# A helical minibinder against an F-box/kelch-repeat protein from Cajanus cajan

A phenylalanine, set on a strand among several tyrosines, marks this site on an F-box/kelch-repeat protein of the At3g06240 family from Cajanus cajan. Facing it is a minibinder of 83 residues in three helices. All structures and outcomes here are computed, with effects judged by comparing modelled interfaces, and none is measured.

Target sequence: MNLYGFGYDRSEDNYVVLQIYLSKRDTSHRALLYFVNHDSWRDFEDDSLSTITHPSVSVHQGSMGLYFADSLHWITFNYETNADVILPYNIFESKFYQLSIPDEVELQDYSVCCLRNIRDSLAICTVMHDANWDYMVDIWEMKEYGVTTSWSKLTCMQVSNHISGYMLPACSSENSLVFVNNESGLFATWNAMDETLEYTTFDHVLPFEHQMIVCEETRPPPLLLLLPPP

Starting binder: MPEEELRKFHEKLSSRVMSRALAVFRPGNPDAITEILQALFAALYEYYRKLLGDGDDDEIESKAIRAAARLVREFIERVEAKR

Predicted complex (target, then binder):
């Protein structure tokens, strides 16, 4: 299993790429850092990776780490504690940590989840099918980074949409969230002040151009700039 | 041979991403630039992953990650040279 991420080391003013290989056969692992400015790779091992494997549930683009607070983040499973955890790698300290998911959240109860940066907080977003073609999107944010008791539920919203895939949060502003469908690229904006969801449609654009046009009013999410079609 | 396909892909992606990077670049706002570079890296990884094959072959995934990382470096050099 490969985890990977792209981040910025502000102390060296250098971009880095991290690759983590976790063996499926034993507890062995391999971590590689690419220092973009130096065009060089360095391998290392870290004992904190020996207890980690892939998450117990579907994580949308879960092999790609979320860059936030000088760290790359993945949802993983710790088989010593038998629980899904957040695995941060602090780029500045060159060190792995672990953060607990909210106690109220058991990922096995959800269809899909993801990590996001919502309102400058680390957030976990979960989707569970409701009856009658709807699904629920729960968003929890860690109000104080690194403090697991600071998890707070931002919203629980019902999405009445029969389009294939799920609407997942992509980026935010002070009073709004932009959602993108994980399969179709359909966009929607949720307004926190009146709790309304407005869908956006576009004509005559390529898929990756559609993604860029919809995000022009907000900063682009890290994972929404699509390749040209094959 | 994927070299010509990679060059075409790189040229097409570079033109679109360069325009976007220049539009959102703000001095003293590295987060916006980092987000674009993360998206570029993810797009390049997916392209290389498809080009090299499907499945859970760790060697194929590692090659795709390394190739994406090198192209991101080339893109950063182009953006910095135009400044």
């Amino acid at each position: 299993m490969n985890l990977y991420g792209f981040g910025y080391d502000r102390s060296e003013d250098n971009y880095v790429v991290l690759q983590i290989y976790l063996s499926k056969r034993d507890t062995s692992h391999r971590a590689l850092l690419y220092f973009v400015n130096h065009d060089s790779w360095r391998d290392f091992e870290d004992d904190s990776l020996s207890t980690i494997t892939h998450p117990s549930v579907s994580v949308h683009q879960g092999s790609m780490g979320l860059y936030f607070a000088d760290s790359l983040h993945w949802i993983t499973f710790n088989y010593e504690t038998n629980a899904d955890v957040i695995l941060p790698y602090n780029i500045f300290e060159s060190k792995f940590y672990q953060l607990s998911i909210p106690d109220e959240v058991e990922l096995q109860d959800y269809s899909v989840c993801c990590l996001r940066n919502i309102r400058d907080s680390l957030a976990i977003c979960t989707v569970m099918h409701d009856a009658n073609w709807d699904y629920m999107v729960d968003i929890w944010e860690m109000k104080e980074y690194g403090v697991t008791t600071s998890w707070s539920k931002l919203t629980c919203m019902q999405v009445s949409n029969h389009i294939s895939g799920y609407m997942l949060p992509a980026c935010s502003s002070e009073n709004s969230l932009v959602f993108v469908n994980n399969e179709s690229g359909l966009f929607a904006t949720w307004n926190a002040m009146d709790e309304t969801l407005e869908y956006t449609t576009f004509d005559h654009v390529l898929p990756f151009e559609h993604q860029m046009i919809v995000c022009e009013e907000t900063r682009p999410p890290p994972l929404l700039l699509l390749l040209p079609p094959p | 041979m994927p070299e010509e396909e990679l060059r075409k892909f790189h040229e097409k992606l570079s033109s679109r991403v360069m325009s976007r990077a220049l539009a959102v670049f703000r001095p003293g706002n590295p987060d916006a630039i980092t987000e674009i570079l993360q998206a570029l890296f993810a797009a390049l990884y997916e392209y290389y992953r498809k080009l090299l094959g499907d499945g859970d072959d760790d060697e194929i995934e590692s090659k795709a990650i390394r190739a994406a990382a090198r192209l991101v470096r080339e893109f950063i050099e182009r953006v910095e040279a135009k400044r």

The phenylalanine is target Phe6, which initially meets binder Leu37, Gln38 and Phe41 from helix 2 and Val72 from helix 3. Each design makes one edit to the running best and is compared with it.

1. Ile65Val shortens a helix 3 side chain that rests against target Gln19. Predicted affinity increases, and the edit is carried forward. Valine keeps that contact and adds target Trp41, while binder Glu46 gains a hydrogen bond to target Tyr4. Losing a methyl group may let the helix settle more comfortably against the strands.

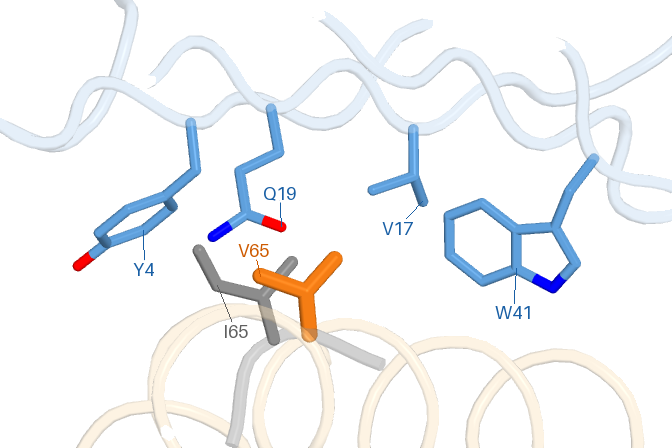
Ile65Val beside target Gln19 and Trp41, with the old side chain gray, the new one orange and target residues blue. The close-ups each come from a single predicted structure, whose polar contacts are dashed; the description keeps to bonds found in a majority of the models.

2. Phe41Asn replaces a helix 2 ring that lies against target Tyr4, Phe6 and Val17. Predicted binding is greatly reduced. Asparagine still reaches the two aromatic residues but loses Val17, and the binder shifts. A small polar amide is probably a poor filling for this hydrophobic patch.

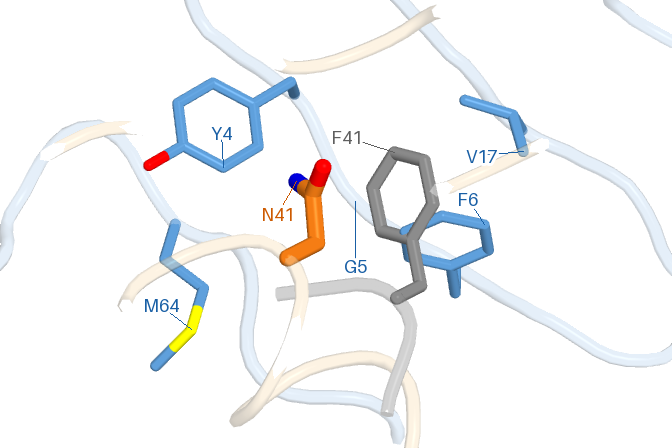
Phe41Asn with target Tyr4, Phe6 and Val17.

3. Tyr47Leu alters a helix 2 residue with no consistent target contact. Predicted affinity decreases sharply. Leucine makes no such contact either, yet binder Arg20, Glu35 and Ile36 all lose touch with target Pro220. The effect seems indirect, perhaps arising from the packing of the binder's own helices.

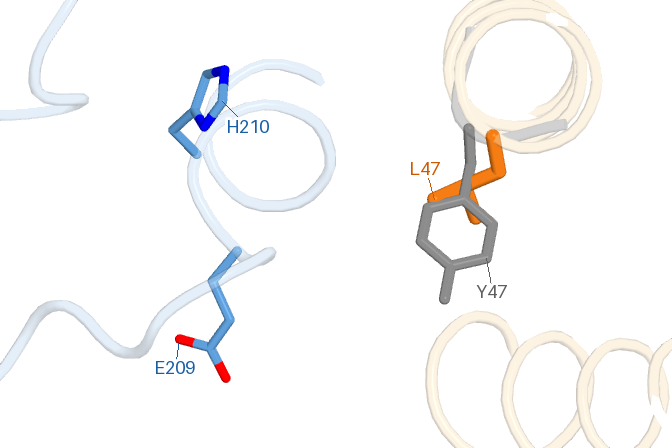
Tyr47Leu with target Glu209 and His210.

4. Lys12Met removes a charge from helix 1, where the lysine has no lasting hold on the target. Predicted binding is essentially unchanged, so lysine stays. Methionine also finds no regular partner, which suggests that neither side chain contributes much to recognition.

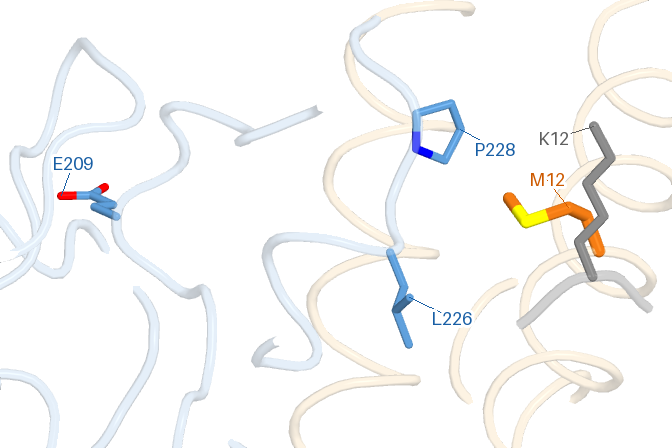
Lys12Met with target Glu209, Leu226 and Pro228.

5. Ala42Tyr enlarges a helix 2 residue that touches target Met64 and Leu223. Predicted binding is improved, and this design becomes the running best, carrying Val65 and Tyr42. The tyrosine lies against target Tyr4, Gly5 and Met64 and hydrogen-bonds to the backbone of Phe6 and Gly65. Binder Gln38 also gains a bond to the Phe6 backbone, and binder Asp56 one to target Tyr21. The ring likely fills space that alanine left empty, while its hydroxyl satisfies main-chain polar groups.

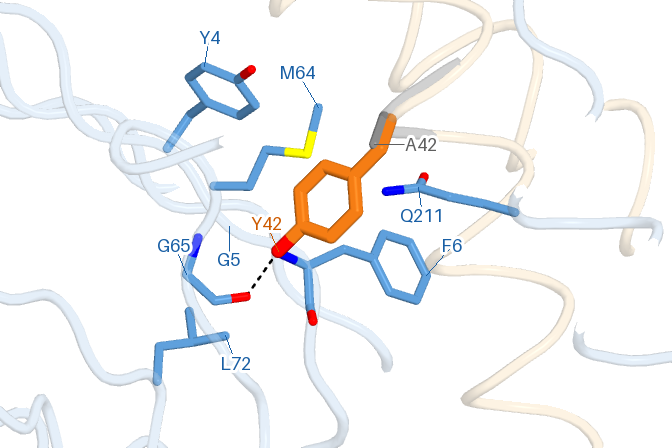
Ala42Tyr among target Tyr4, Gly5, Phe6, Met64 and Gly65.

6. Leu40Ile moves a side-chain branch closer to the backbone of helix 2, at a position without stable target contact. Predicted affinity decreases. Isoleucine likewise stays clear of the target, but binder Tyr42 loses its bond to target Phe6. The new shape may disturb how the helix packs and presents its neighbouring residues.

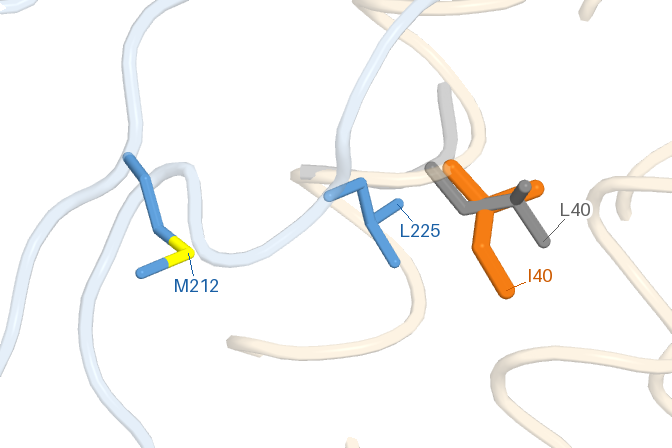
Leu40Ile with target Met212 and Leu225.

7. Tyr47Leu is now made in the Tyr42 background, where binder Tyr47 leans on target Phe208. The result is a large decrease in predicted affinity. Leucine fails to keep the contact, the binder moves, and its Tyr45 and Glu46 lose hydrogen bonds to target Asn2 and Tyr4. Because the edit was also costly in design 3, with no direct contact to lose, the tyrosine probably has a structural role as well.

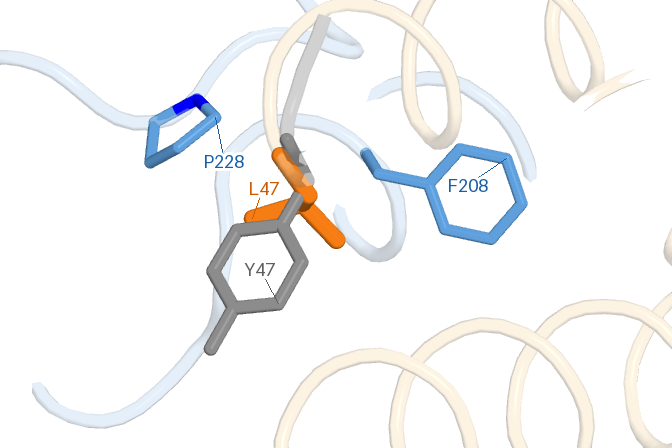
Tyr47Leu with target Phe208 and Pro228.

8. Ile33Asp puts a charge early in helix 2, where isoleucine only grazes target Tyr15. Predicted binding is reduced. Aspartate grazes the same ring, but the binder repositions and its Tyr42, Tyr45 and Glu46 each lose a hydrogen bond to the target. A carboxylate may be poorly accommodated where a hydrophobic side chain supported the helix.

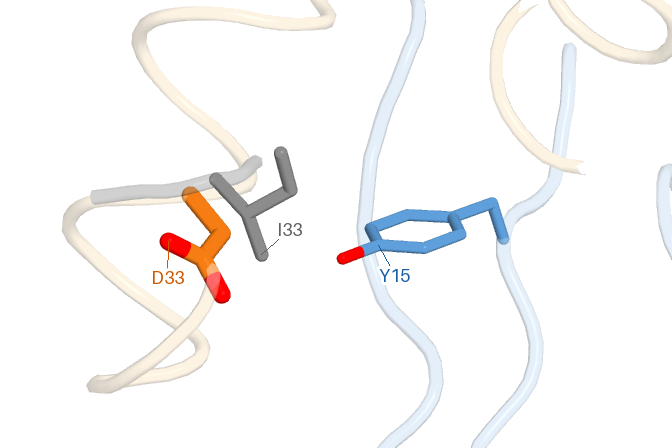
Ile33Asp near target Tyr15.

9. Ala32Trp adds bulk to a helix 2 position that does not regularly meet the target. The edit decreases predicted affinity. Tryptophan merely brushes target Glu216 and Arg219, while binder Tyr42 and Tyr45 lose their bonds to target Phe6 and Asn2. The indole appears to find too little complementary surface to offset that disturbance.

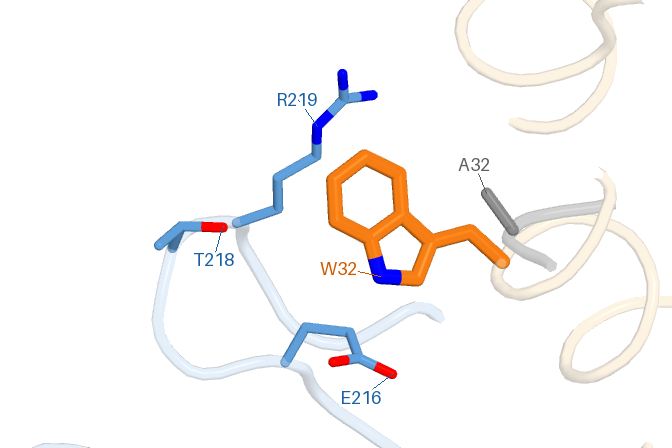
Ala32Trp near target Glu216 and Arg219.

10. Arg20Met neutralizes a helix 1 residue that touched the target in the starting design but has no persistent partner in the running best. Predicted binding is reduced. Methionine finds no partner either, and binder Asp56 loses a hydrogen bond to target Tyr21. The local contacts do not explain the result.

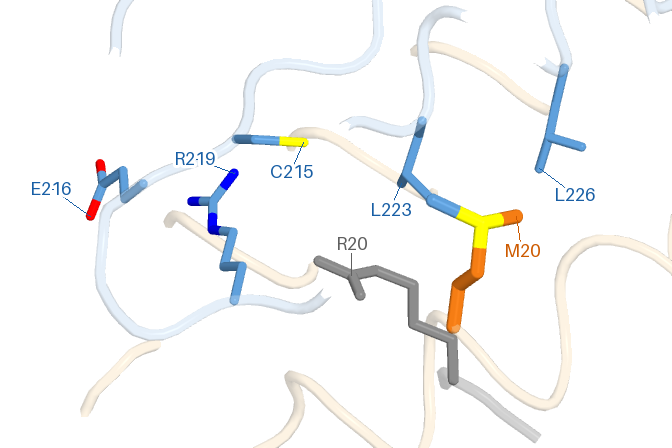
Arg20Met with target Cys215, Glu216 and Arg219.

11. Phe9Tyr adds a hydroxyl to a helix 1 ring that rests on target Pro207. This leaves predicted binding about the same, and phenylalanine is retained. Tyrosine gives up Pro207 for glancing contact with target Leu227 and Pro228, so this edge of the interface seems to tolerate either ring.

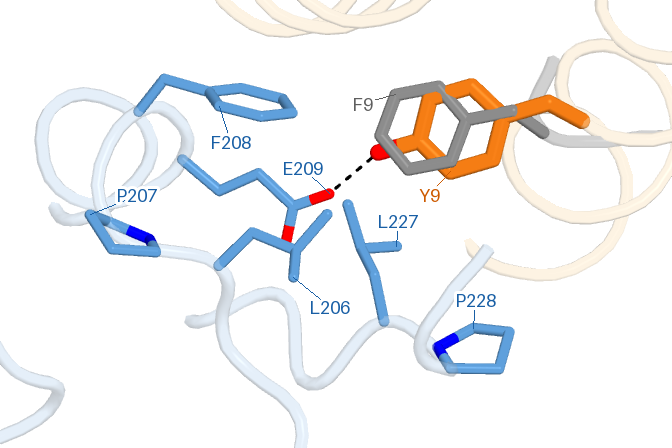
Phe9Tyr with target Pro207, Leu227 and Pro228.

12. Val17Lys places a long, charged side chain in helix 1, where valine has no regular target contact. Predicted affinity decreases steeply. Lysine gains none, the binder's placement changes, and bonds to target Asn2, Phe6 and Tyr21 are lost. Valine may belong to the binder's hydrophobic interior, where a charge would be disruptive.

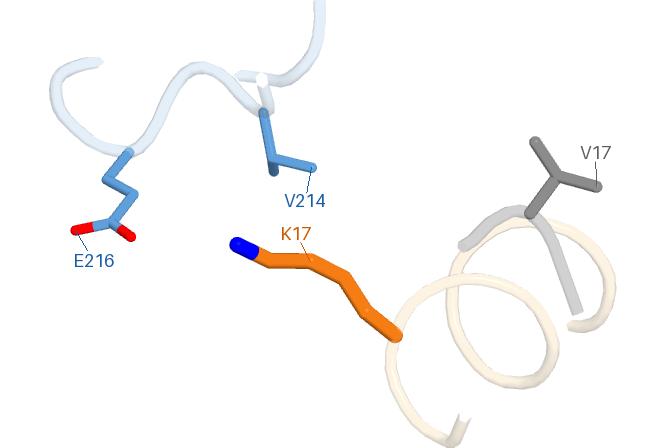
Val17Lys with target Val214 and Glu216, the old binder superimposed on the new pose.

13. Arg73Thr shortens a helix 3 residue that hydrogen-bonds to the backbone of target Val36 and Asn37 and touches Val36 and Asp39. Predicted binding is reduced. Threonine keeps only the packing against Val36, and binder Asp56 parts from target Tyr21. Arginine's reach and multiple hydrogen-bond donors probably suit the backbone carbonyls of this short target helix.

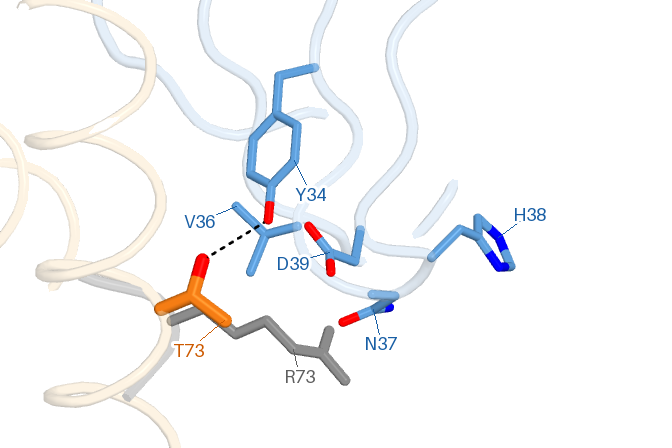
Arg73Thr with target Val36, Asn37 and Asp39.

14. Val24Ser makes a helix 1 residue smaller and polar, at a position lacking sustained target contact. A decrease in predicted affinity follows. Serine also has no partner, while the salt bridge from binder Asp31 to target Arg10 disappears. Weaker packing within the binder is a possible cause, though the contacts cannot establish it.

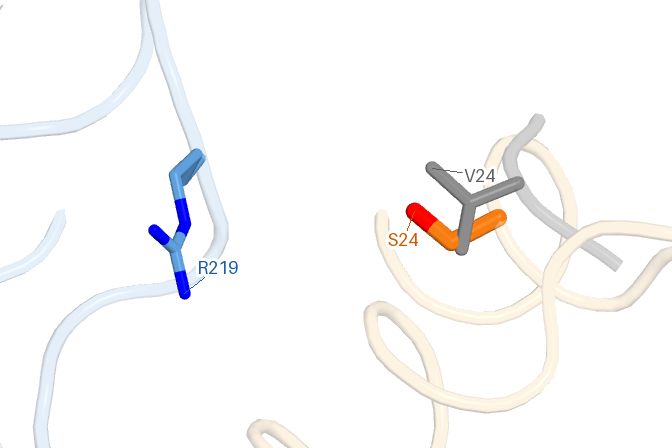
Val24Ser with target Arg219.

15. Gln38Trp replaces the helix 2 amide that both touches target Phe6 and bonds to its backbone. Predicted binding is severely reduced. Tryptophan still touches Phe6, but the hydrogen bond is gone and the binder is displaced. The position seems to need a slender polar side chain, although the effects of added bulk and lost bonding cannot be separated.

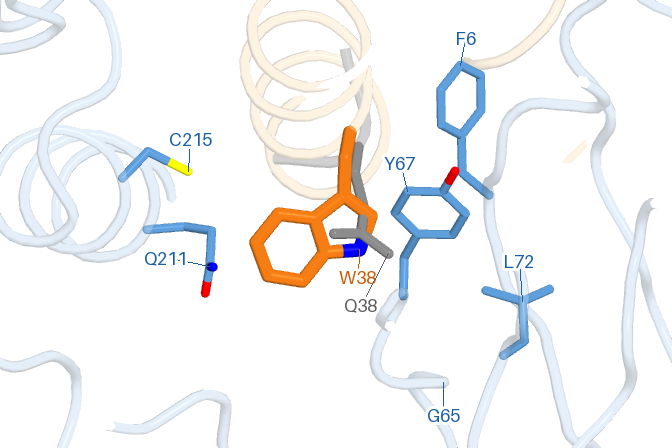
Gln38Trp with target Phe6, Gly65 and Tyr67.

16. Thr34Ile edits a helix 2 residue nestled among target Tyr8, Tyr15 and Tyr67. Predicted affinity decreases by a wide margin. Isoleucine loses Tyr15, the binder shifts, and its Asp56 releases target Tyr21. The tyrosine cluster probably fits threonine's smaller, partly polar side chain more closely.

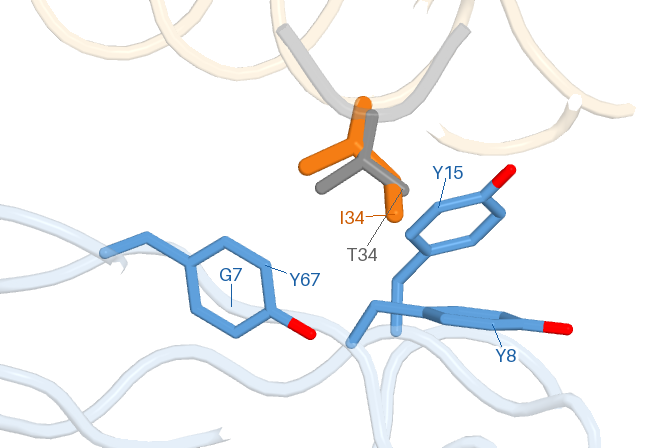
Thr34Ile among target Tyr8, Tyr15 and Tyr67.

The overall best is design 5, which combines Ile65Val and Ala42Tyr. Its interface is modelled with confidence, and its predicted binding is greatly improved over the start.

Final binder: MPEEELRKFHEKLSSRVMSRALAVFRPGNPDAITEILQALFYALYEYYRKLLGDGDDDEIESKAVRAAARLVREFIERVEAKR

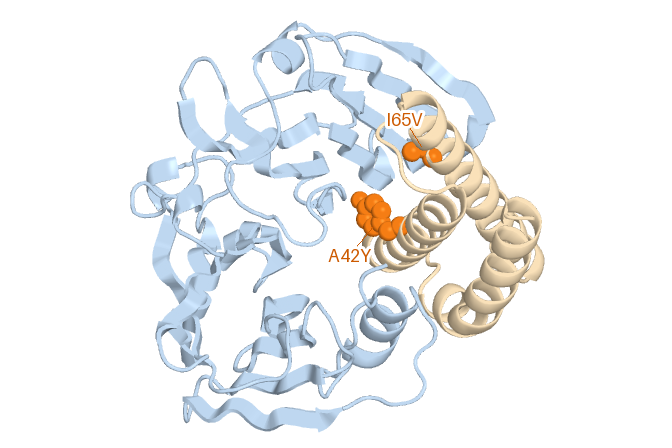
The final complex, with the target pale blue, the binder pale orange and the side chains of Val65 and Tyr42 as orange spheres.

The predictions favor a binder whose helix 2 covers the surface around target Phe6 with both aromatic packing and backbone hydrogen bonds. That means phenylalanine at binder position 41, tyrosine at 42 and a slim polar glutamine at 38, flanked by a compact threonine at 34 and tyrosine at 47. On helix 3, they favor valine over isoleucine at 65, facing target Gln19, and a long arginine at 73 to reach the backbone of target Val36 and Asn37. Binder positions 9 and 12 tolerate the one substitution tried at each.

The models argue against extra bulk at binder positions 32, 34 and 38, and against charged or polar replacements for hydrophobic residues at 17, 24, 33 and 41. They also favor keeping binder Arg20 and Leu40, since even a residue with no steady target contact can influence predicted affinity.